# Mutating a minibinder against a bacterial hexapeptide repeat transferase

The target is a bacterial transferase hexapeptide repeat family protein.

Target sequence: MIIPFNGSTPLIADNAFVAPNATIIGKVSIAEDASVWFQCVLRGDVEDIIVRKGANVQDLAMVHADMGFKADIGEYVTVGHHATIHGCTIGSGSLIGINAVVLNGAKIGKNCIIGANALVPEGMEIPDNSLVVGAPAKVKRTLSDEQIAMVRMGTEHYIKNGARFKALFEAD

Starting minibinder: GIDLNDYDAVLDAYKEALEEKDIDSMGEMHEKAIEYHIVYIDDPEKQEEANKLFAKATKVFRKLLNQ

Structure prediction before any mutation:
């Protein structure tokens, strides 16, 4: 469901996949090659919600933001199933693990992995190429180039799978 | 079936999917490989071994995705 709110209509690139049962409200932009999966809620009623090129927002994820804290999901970012993205900046190529929570003002660098079920507190700044785990989150180590490439391949698979699912629903 | 909580079983399943060029199985096993062989494994020798497979897998994945 794509819902205008207070004069703002979600902007969705022609080749992006948005699942039919996802809820997209207000100040939301979804760029080319991006995908938003089943039963996601992207609620841009307070601040901008930005899903950049090639990012994927997996099933049941929730994206919202408090005043002063736009949600910026960088290029080729993976937001894992059931994750909560709340008013934070996520650098390009990063993976947000299943059921992770990232809170207002957090700044996740490029090519990071946030482990499943992690809690990134408000305002936490995470350097590029970091593996981060736990609640509250701690930087565990730096990722290798091969590990970063593995994350990118998962993202590229989602770009292709997004196009595949978009075609499925357009064949109706 | 495969025990997805067993480090070696997950890596072997990924290798098998890679050899069969089964892009959907590779995608499914890919997420588990990241979880167990990047996030939870802390042994440098096992990380290095997995990284060699990851380099090969990346090349094959990209070719299959672009066909």
């Amino acid at each position: 469901m794509i819902i205008p709110f207070n004069g703002s209509t979600p902007l969705i690139a022609d080749n992006a996949f948005v699942a039919p049962n996802a809820t997209i409200i207000g100040k939301v932009s979804i760029a080319e090659d991006a995908s938003v999966w089943f039963q996601c809620v992207l609620r841009g009623d307070v601040e901008d919600i930005i899903v950049r090129k090639g990012a994927n927002v997996q099933d049941l994820a929730m994206v919202h933001a408090d005043m002063g804290f736009k949600a910026d999901i960088g290029e080729y970012v993976t937001v894992g199933h059931h994750a909560t993205i709340h008013g934070c900046t996520i650098g390009s190529g990063s993976l947000i693990g299943i059921n992770a929570v990232v809170l207002n003002g957090a700044k996740i660098g490029k090519n990071c992995i946030i482990g499943a079920n992690a809690l990134v507190p408000e305002g936490m700044e995470i350097p590029d190429n970091s593996l981060v785990v736990g609640a509250p989150a701690k930087v565990k180590r730096t990722l290798s180039d091969e590990q970063i490439a593995m994350v990118r391949m998962g993202t590229e698979h989602y770009i292709k799978n997004g196009a595949r699912f978009k075609a499925l629903f357009e064949a109706d | 079936g495969i025990d997805l909580n067993d480090y070696d079983a997950v890596l072997d399943a990924y290798k098998e999917a890679l050899e069969e060029k089964d892009i959907d199985s590779m995608g499914e096993m890919h997420e588990k490989a990241i979880e167990y062989h990047i996030v939870y494994i802390d042994d440098p020798e096992k990380q290095e071994e997995a990284n060699k497979l990851f380099a090969k897998a990346t090349k094959v994945f990209r070719k299959l995705l672009n066909q």

All structures and binding effects here were computed, not measured, and may be mistaken.

Trial 1. The binder received Y40D and R62K together. Y40 only grazed target K140, while R62 lay against target M153 and formed a salt bridge with E156. Predicted affinity fell relative to the starting design, which remained the parent. The complex could not be modelled reliably, so the contacts offered no explanation, and neither mutation could be singled out.

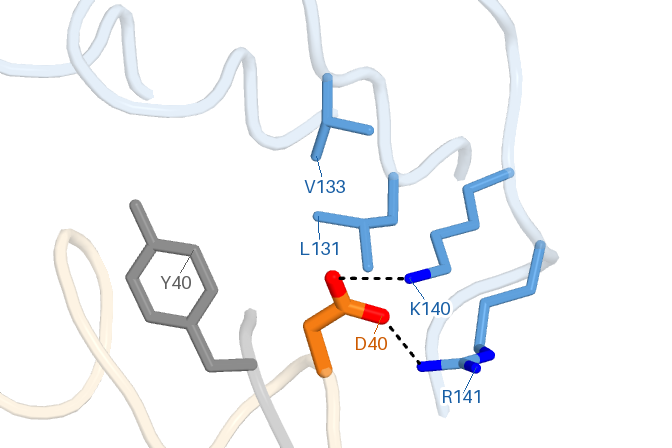
Y40D near target L131, V133, K140 and R141, with the old side chain gray, the new one orange and target residues blue. Each close-up shows one of several predicted models, with close polar atoms joined by dashes; the text goes by what most predictions agree on, which may be fewer bonds.

Trial 2. E35R and T58I changed a glutamate that brushed target A116 and a threonine that rested on target M153. This variant was predicted to bind better and became the parent. R35 made no lasting contact, while I58 packed against both A149 and M153. Replacing a hydroxyl with hydrocarbon plausibly suited that nonpolar patch, though E35R may also have contributed.

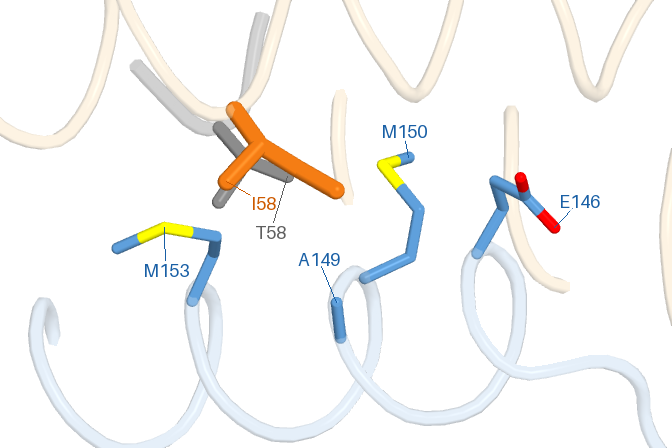
T58I beside target E146, A149, M150 and M153.

Trial 3. Next came H30Y and A33M. H30 hydrogen-bonded to the backbone of target M150 and G154 and packed on M150 and M153, while A33 just reached M150. The pair impaired predicted binding. Y30 lay against M150, V151, M153 and G154 without those hydrogen bonds, M33 met M150, and binder V39 lost target L131. The added packing may not have repaid the lost bonds, but the mutations were not tested separately.

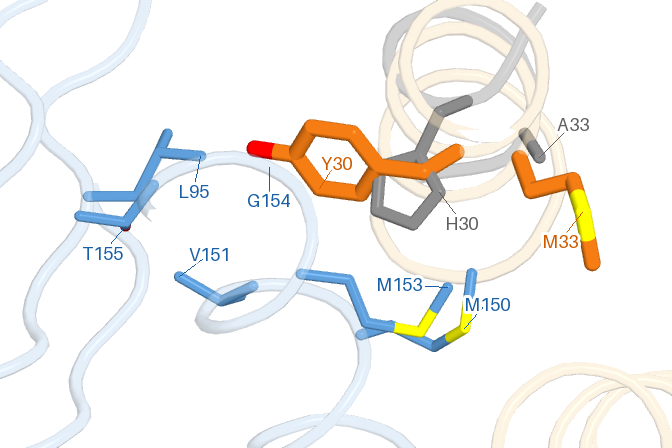
H30Y and A33M among target L95, M150, V151, M153, G154 and T155.

Trial 4. D24I replaced a helix 2 aspartate that formed a salt bridge with target R164. Modelled affinity dropped below the parent's. I24 hardly reached R164, and neighboring binder I23 came away from target H157. Isoleucine cannot pair with arginine's charge, so the mutation probably removed an anchor for this end of the helix.

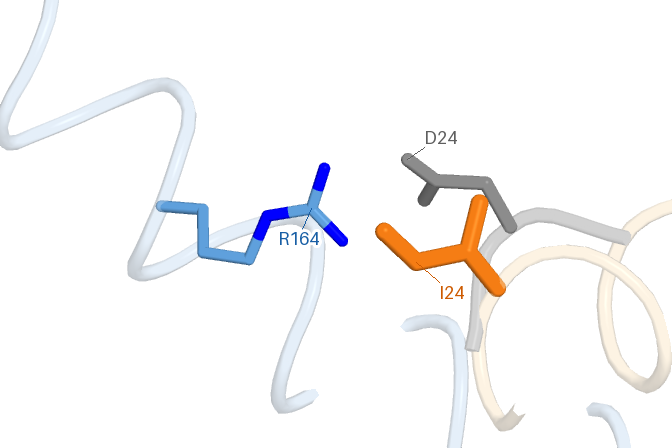
D24I opposite target R164.

Trial 5. N51L altered a helix 3 asparagine that hydrogen-bonded to target S144 and Q147 and leaned on E146. The variant was expected to bind far worse, and it yielded no trustworthy model of the complex. Leucine is close to asparagine in size but has no side-chain hydrogen-bonding groups, a likely handicap among these polar neighbors.

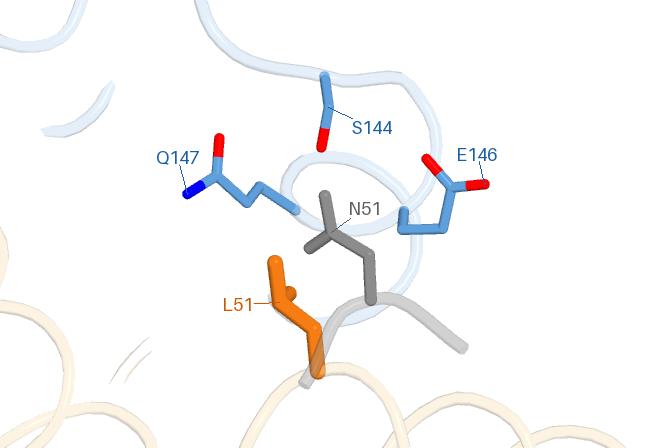
N51L next to target S144, E146 and Q147.

Trial 6. I38L moved a side-chain branch in helix 2, where I38 packed on target Q147 and made a backbone hydrogen bond to R141. This sharply weakened predicted binding. L38 kept both contacts and added I113, and binder D42 gained a salt bridge to K140. However, binder V39 lost L131 and binder R62 lost its bridge to E156. Leucine's different shape may have shifted how the whole binder sat.

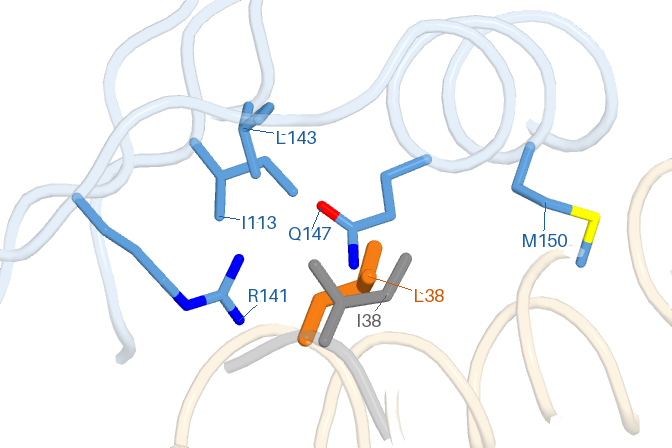
I38L among target I113, R141, L143, Q147 and M150.

Trial 7. R62T, a single mutation, shortened the arginine that lay on target M153 and paired with E156. Computed affinity declined. T62 had no persistent partner, and binder I23 lost target H157. Arginine offers a long stem for packing and a charged tip for the salt bridge, and threonine probably could replace neither.

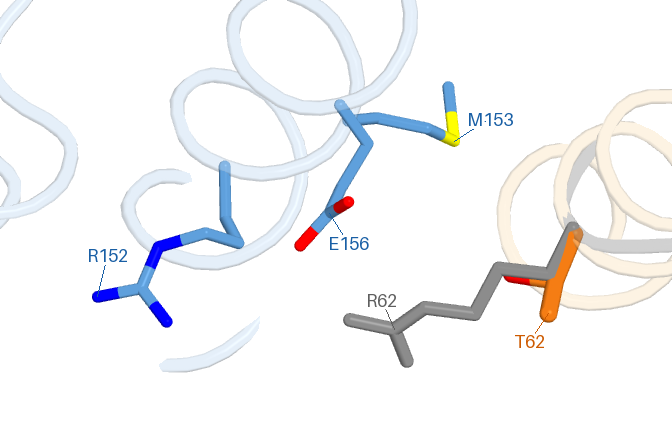
R62T near target R152, M153 and E156.

Trial 8. I41L and Q47S changed a loop residue that skimmed target K140 and a helix 3 residue that skimmed target R141. The prediction for this variant was much poorer binding. Neither new side chain held a contact, and binder N51 lost its hydrogen bond to S144. One or both of the original residues may have helped position the start of helix 3.

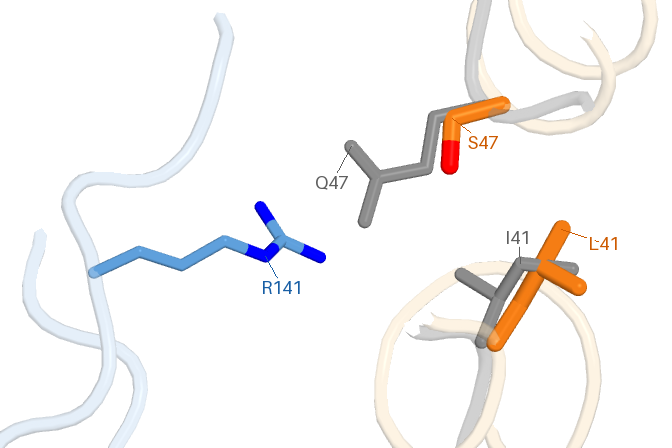
I41L and Q47S with target R141.

Trial 9. V39W enlarged a valine late in helix 2 that packed on target L131 and hydrogen-bonded through its backbone to K140. The mutation heavily impaired predicted binding and left the binder's placement uncertain. With the backbone already so close to the target's strands, there was probably no room for tryptophan's double ring.

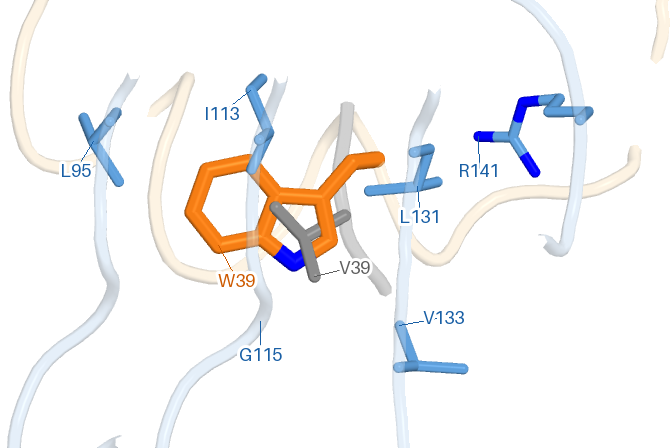
V39W amid target L95, I113, G115, L131, V133 and R141.

Trial 10. Y14F and G27A were made together. Y14, on helix 1, rested against target M150, and G27, on helix 2, made glancing contact with target H157. Predicted affinity went down. F14 still met M150, A27 now packed on H157, and binder F54 gained Q147. These added contacts did not explain the decline, which could have come from either mutation.

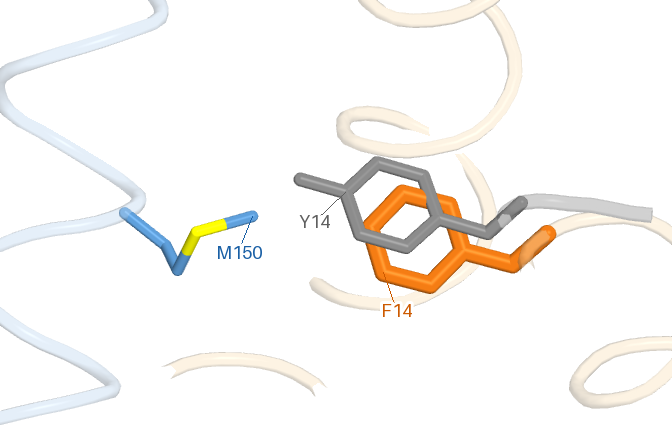
Y14F beside target M150.

Trial 11. I34Y put an aromatic ring in place of an isoleucine that packed on target M150. The variant was predicted to bind far worse, with no dependable bound arrangement. This position faces nonpolar target residues, and a longer, rigid side chain tipped with a hydroxyl may have been both too large and too polar.

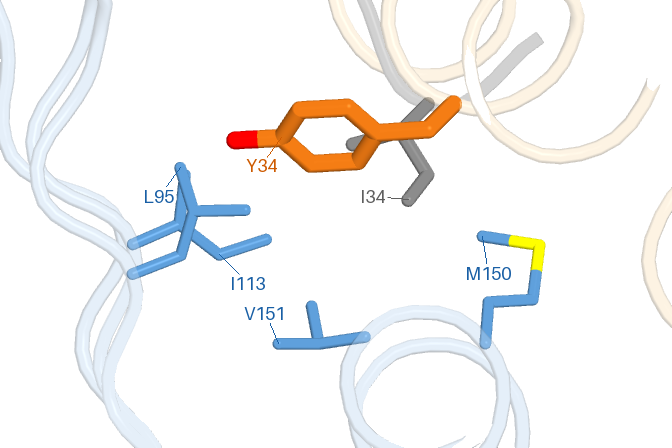
I34Y facing target L95, I113, M150 and V151.

Trial 12. F61Q replaced a helix 3 ring that lay across target M153 and H157. The change reduced modelled binding. Q61 kept M153 and hydrogen-bonded to its backbone, and binder I34 and A57 picked up target L95 and M153, respectively. But both position 61 and binder I23 lost H157. A new hydrogen bond apparently could not replace the ring's broad contact.

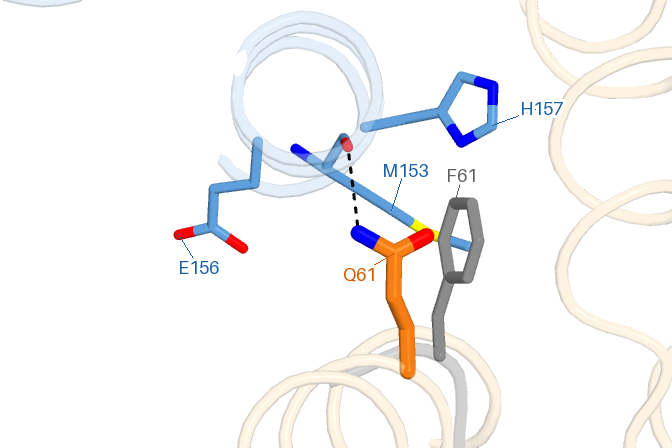
F61Q against target M153, E156 and H157.

Trial 13. D42E and I58Q changed a loop aspartate that brushed target K140 and the isoleucine packed on target A149 and M153. Computed affinity was lower than the parent's. E42 formed a salt bridge with K140, and Q58 kept both of isoleucine's partners. A polar amide on that greasy patch may have cost more than the bridge gained, consistent with trial 2, although neither trial isolated position 58.

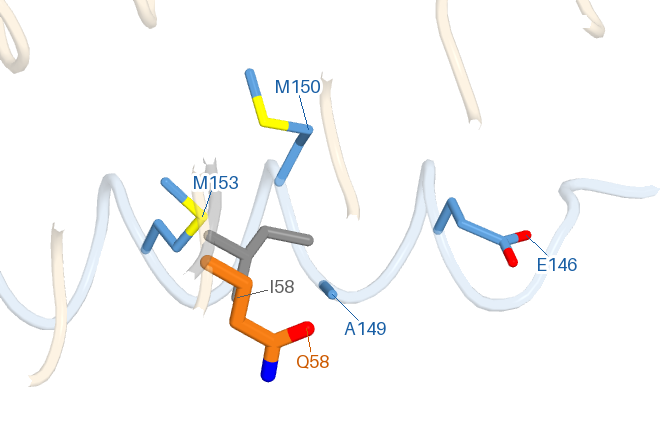
I58Q beside target E146, A149, M150 and M153.

Trial 14. A33L enlarged the helix 2 alanine at the edge of target M150. The variant was predicted to bind far better and became the parent. L33 packed on M150 as binder Y14 withdrew from it, while binder D42, Q47 and F54 gained target K140, R141 and E146, respectively. Leucine likely filled spare space and helped the binder settle. Methionine had also reached M150 from here in trial 3, but H30Y obscured its effect.

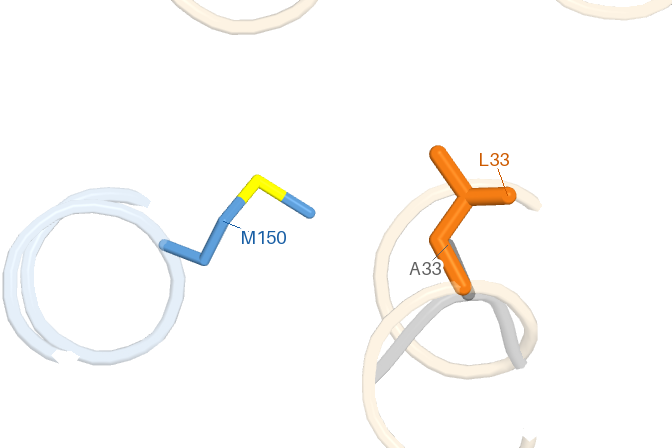
A33L next to target M150.

Trial 15. Y40L changed, this time alone, the tyrosine that only grazed target K140. The mutation greatly weakened predicted binding. L40 held no target contact. Binder I34 gained V151, but binder I38, D42 and L65 lost M150, K140 and M153, respectively. Such scattered changes suggest that Y40 supported the binder's own shape, which would also fit trial 1.

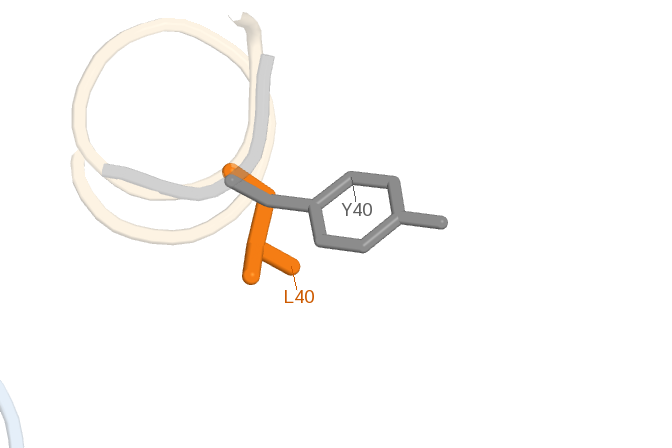
Y40L, with no target residue near enough to draw.

Trial 16. A50T altered a helix 3 alanine with no regular target contact. Predicted affinity fell steeply. T50 did not engage the target either, yet binder I23 lost H157, and binder L33 and I38 both lost M150. Threonine is bulkier and less favorable in helices than alanine, so it may have disturbed the binder's internal packing.

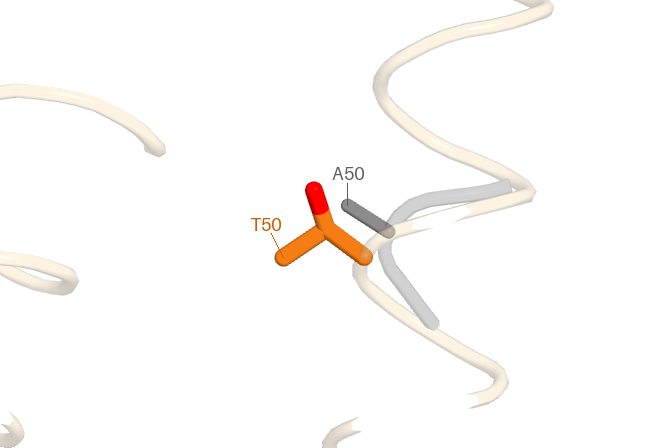
A50T, with no target residue within drawing range.

Trial 17. N51R and L65E changed both ends of helix 3. N51 hydrogen-bonded to target S144 and packed on E146. L65 touched target M153, E156, H157 and K160, with a backbone hydrogen bond to K160. The variant was modelled as a much weaker binder. R51 scarcely reached E146, E65 had no stable partner, and helix 2 contacts rearranged, with L33 and I34 leaving M150. Opposite charges nearby evidently did not guarantee salt bridges, and either mutation could have driven the loss.

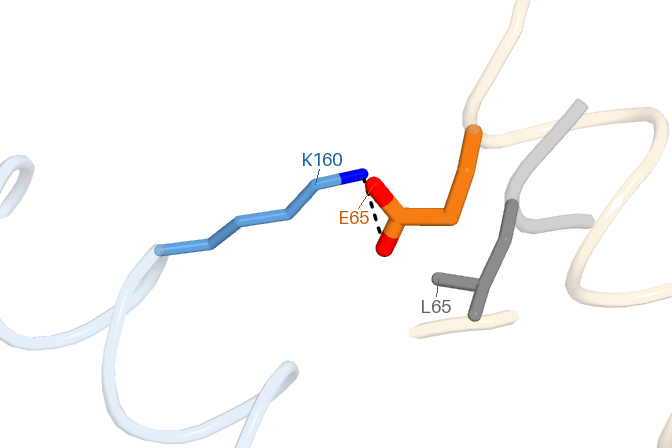
L65E near target K160, with the old binder laid onto the new pose.

Trial 18. A57V enlarged a helix 3 alanine that had no consistent contact with the target. It improved predicted binding and was carried into the parent. V57 packed on target M150, and binder N51 regained its hydrogen bond to Q147, although binder D42 stopped packing on K140. Two extra methyl groups were probably enough to close a gap beside the methionine.

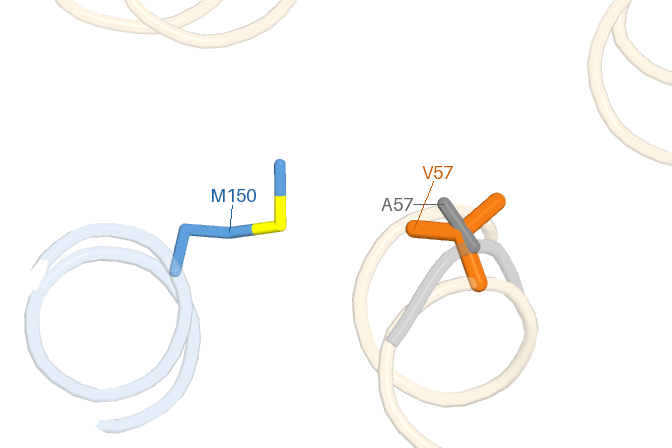
A57V beside target M150.

Trial 19. E31K and R62A reversed the charge of a residue that skimmed target Y158 and trimmed the arginine that engaged target M153 and E156. Expected affinity dropped far below the parent's, and no reliable complex emerged. Losing R62 probably contributed, as in trial 7, but the share due to E31K was unknown.

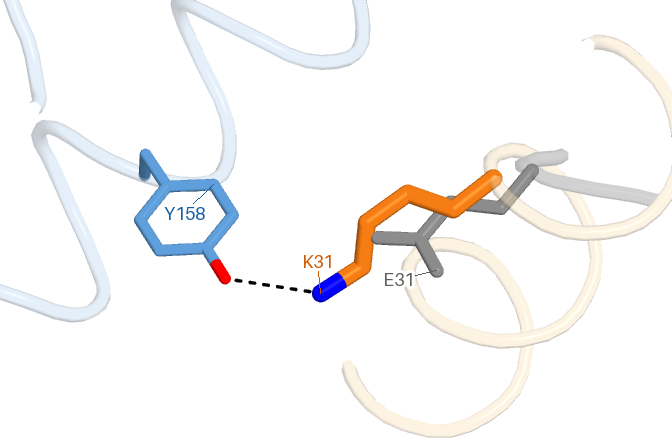
E31K near target Y158.

The best design overall came from trial 18 and carried A33L, E35R, A57V and T58I. It was predicted to bind far better than the starting design, with a confidently modelled interface.

Final minibinder: GIDLNDYDAVLDAYKEALEEKDIDSMGEMHEKLIRYHIVYIDDPEKQEEANKLFAKVIKVFRKLLNQ

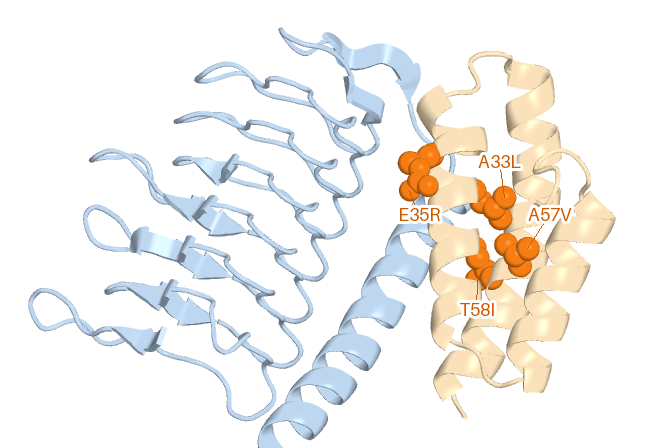
The final complex, with the target pale blue, the binder pale orange and side chains that differ from the start as orange spheres.

For this target, the predictions favor a close nonpolar fit around its M150 and M153. Binder L33, I34, I38, F54, V57 and I58 surrounded M150, while F61 and L65 covered M153 and H157, with I23 also on H157. The clearest gains came from growing alanines 33 and 57 into medium-sized aliphatic residues. Isoleucine at 58 looked favorable too, though it was never tested alone.

Around that core, the models favor matched polar partners: binder D24 for target R164, R62 for E156, and N51 for S144 and Q147. Binder H30 bonded to the backbone of target M150. At the target's strands, binder I38 and V39 appeared to need their compact, branched shapes, with D42 pairing with target K140 nearby.

The predictions argue against large aromatics at binder positions 34 and 39, polar replacements for F61 and probably I58, and removing the established salt bridges or hydrogen bonds. They also favor keeping Y40 and A50, which mattered despite little or no direct contact with the target.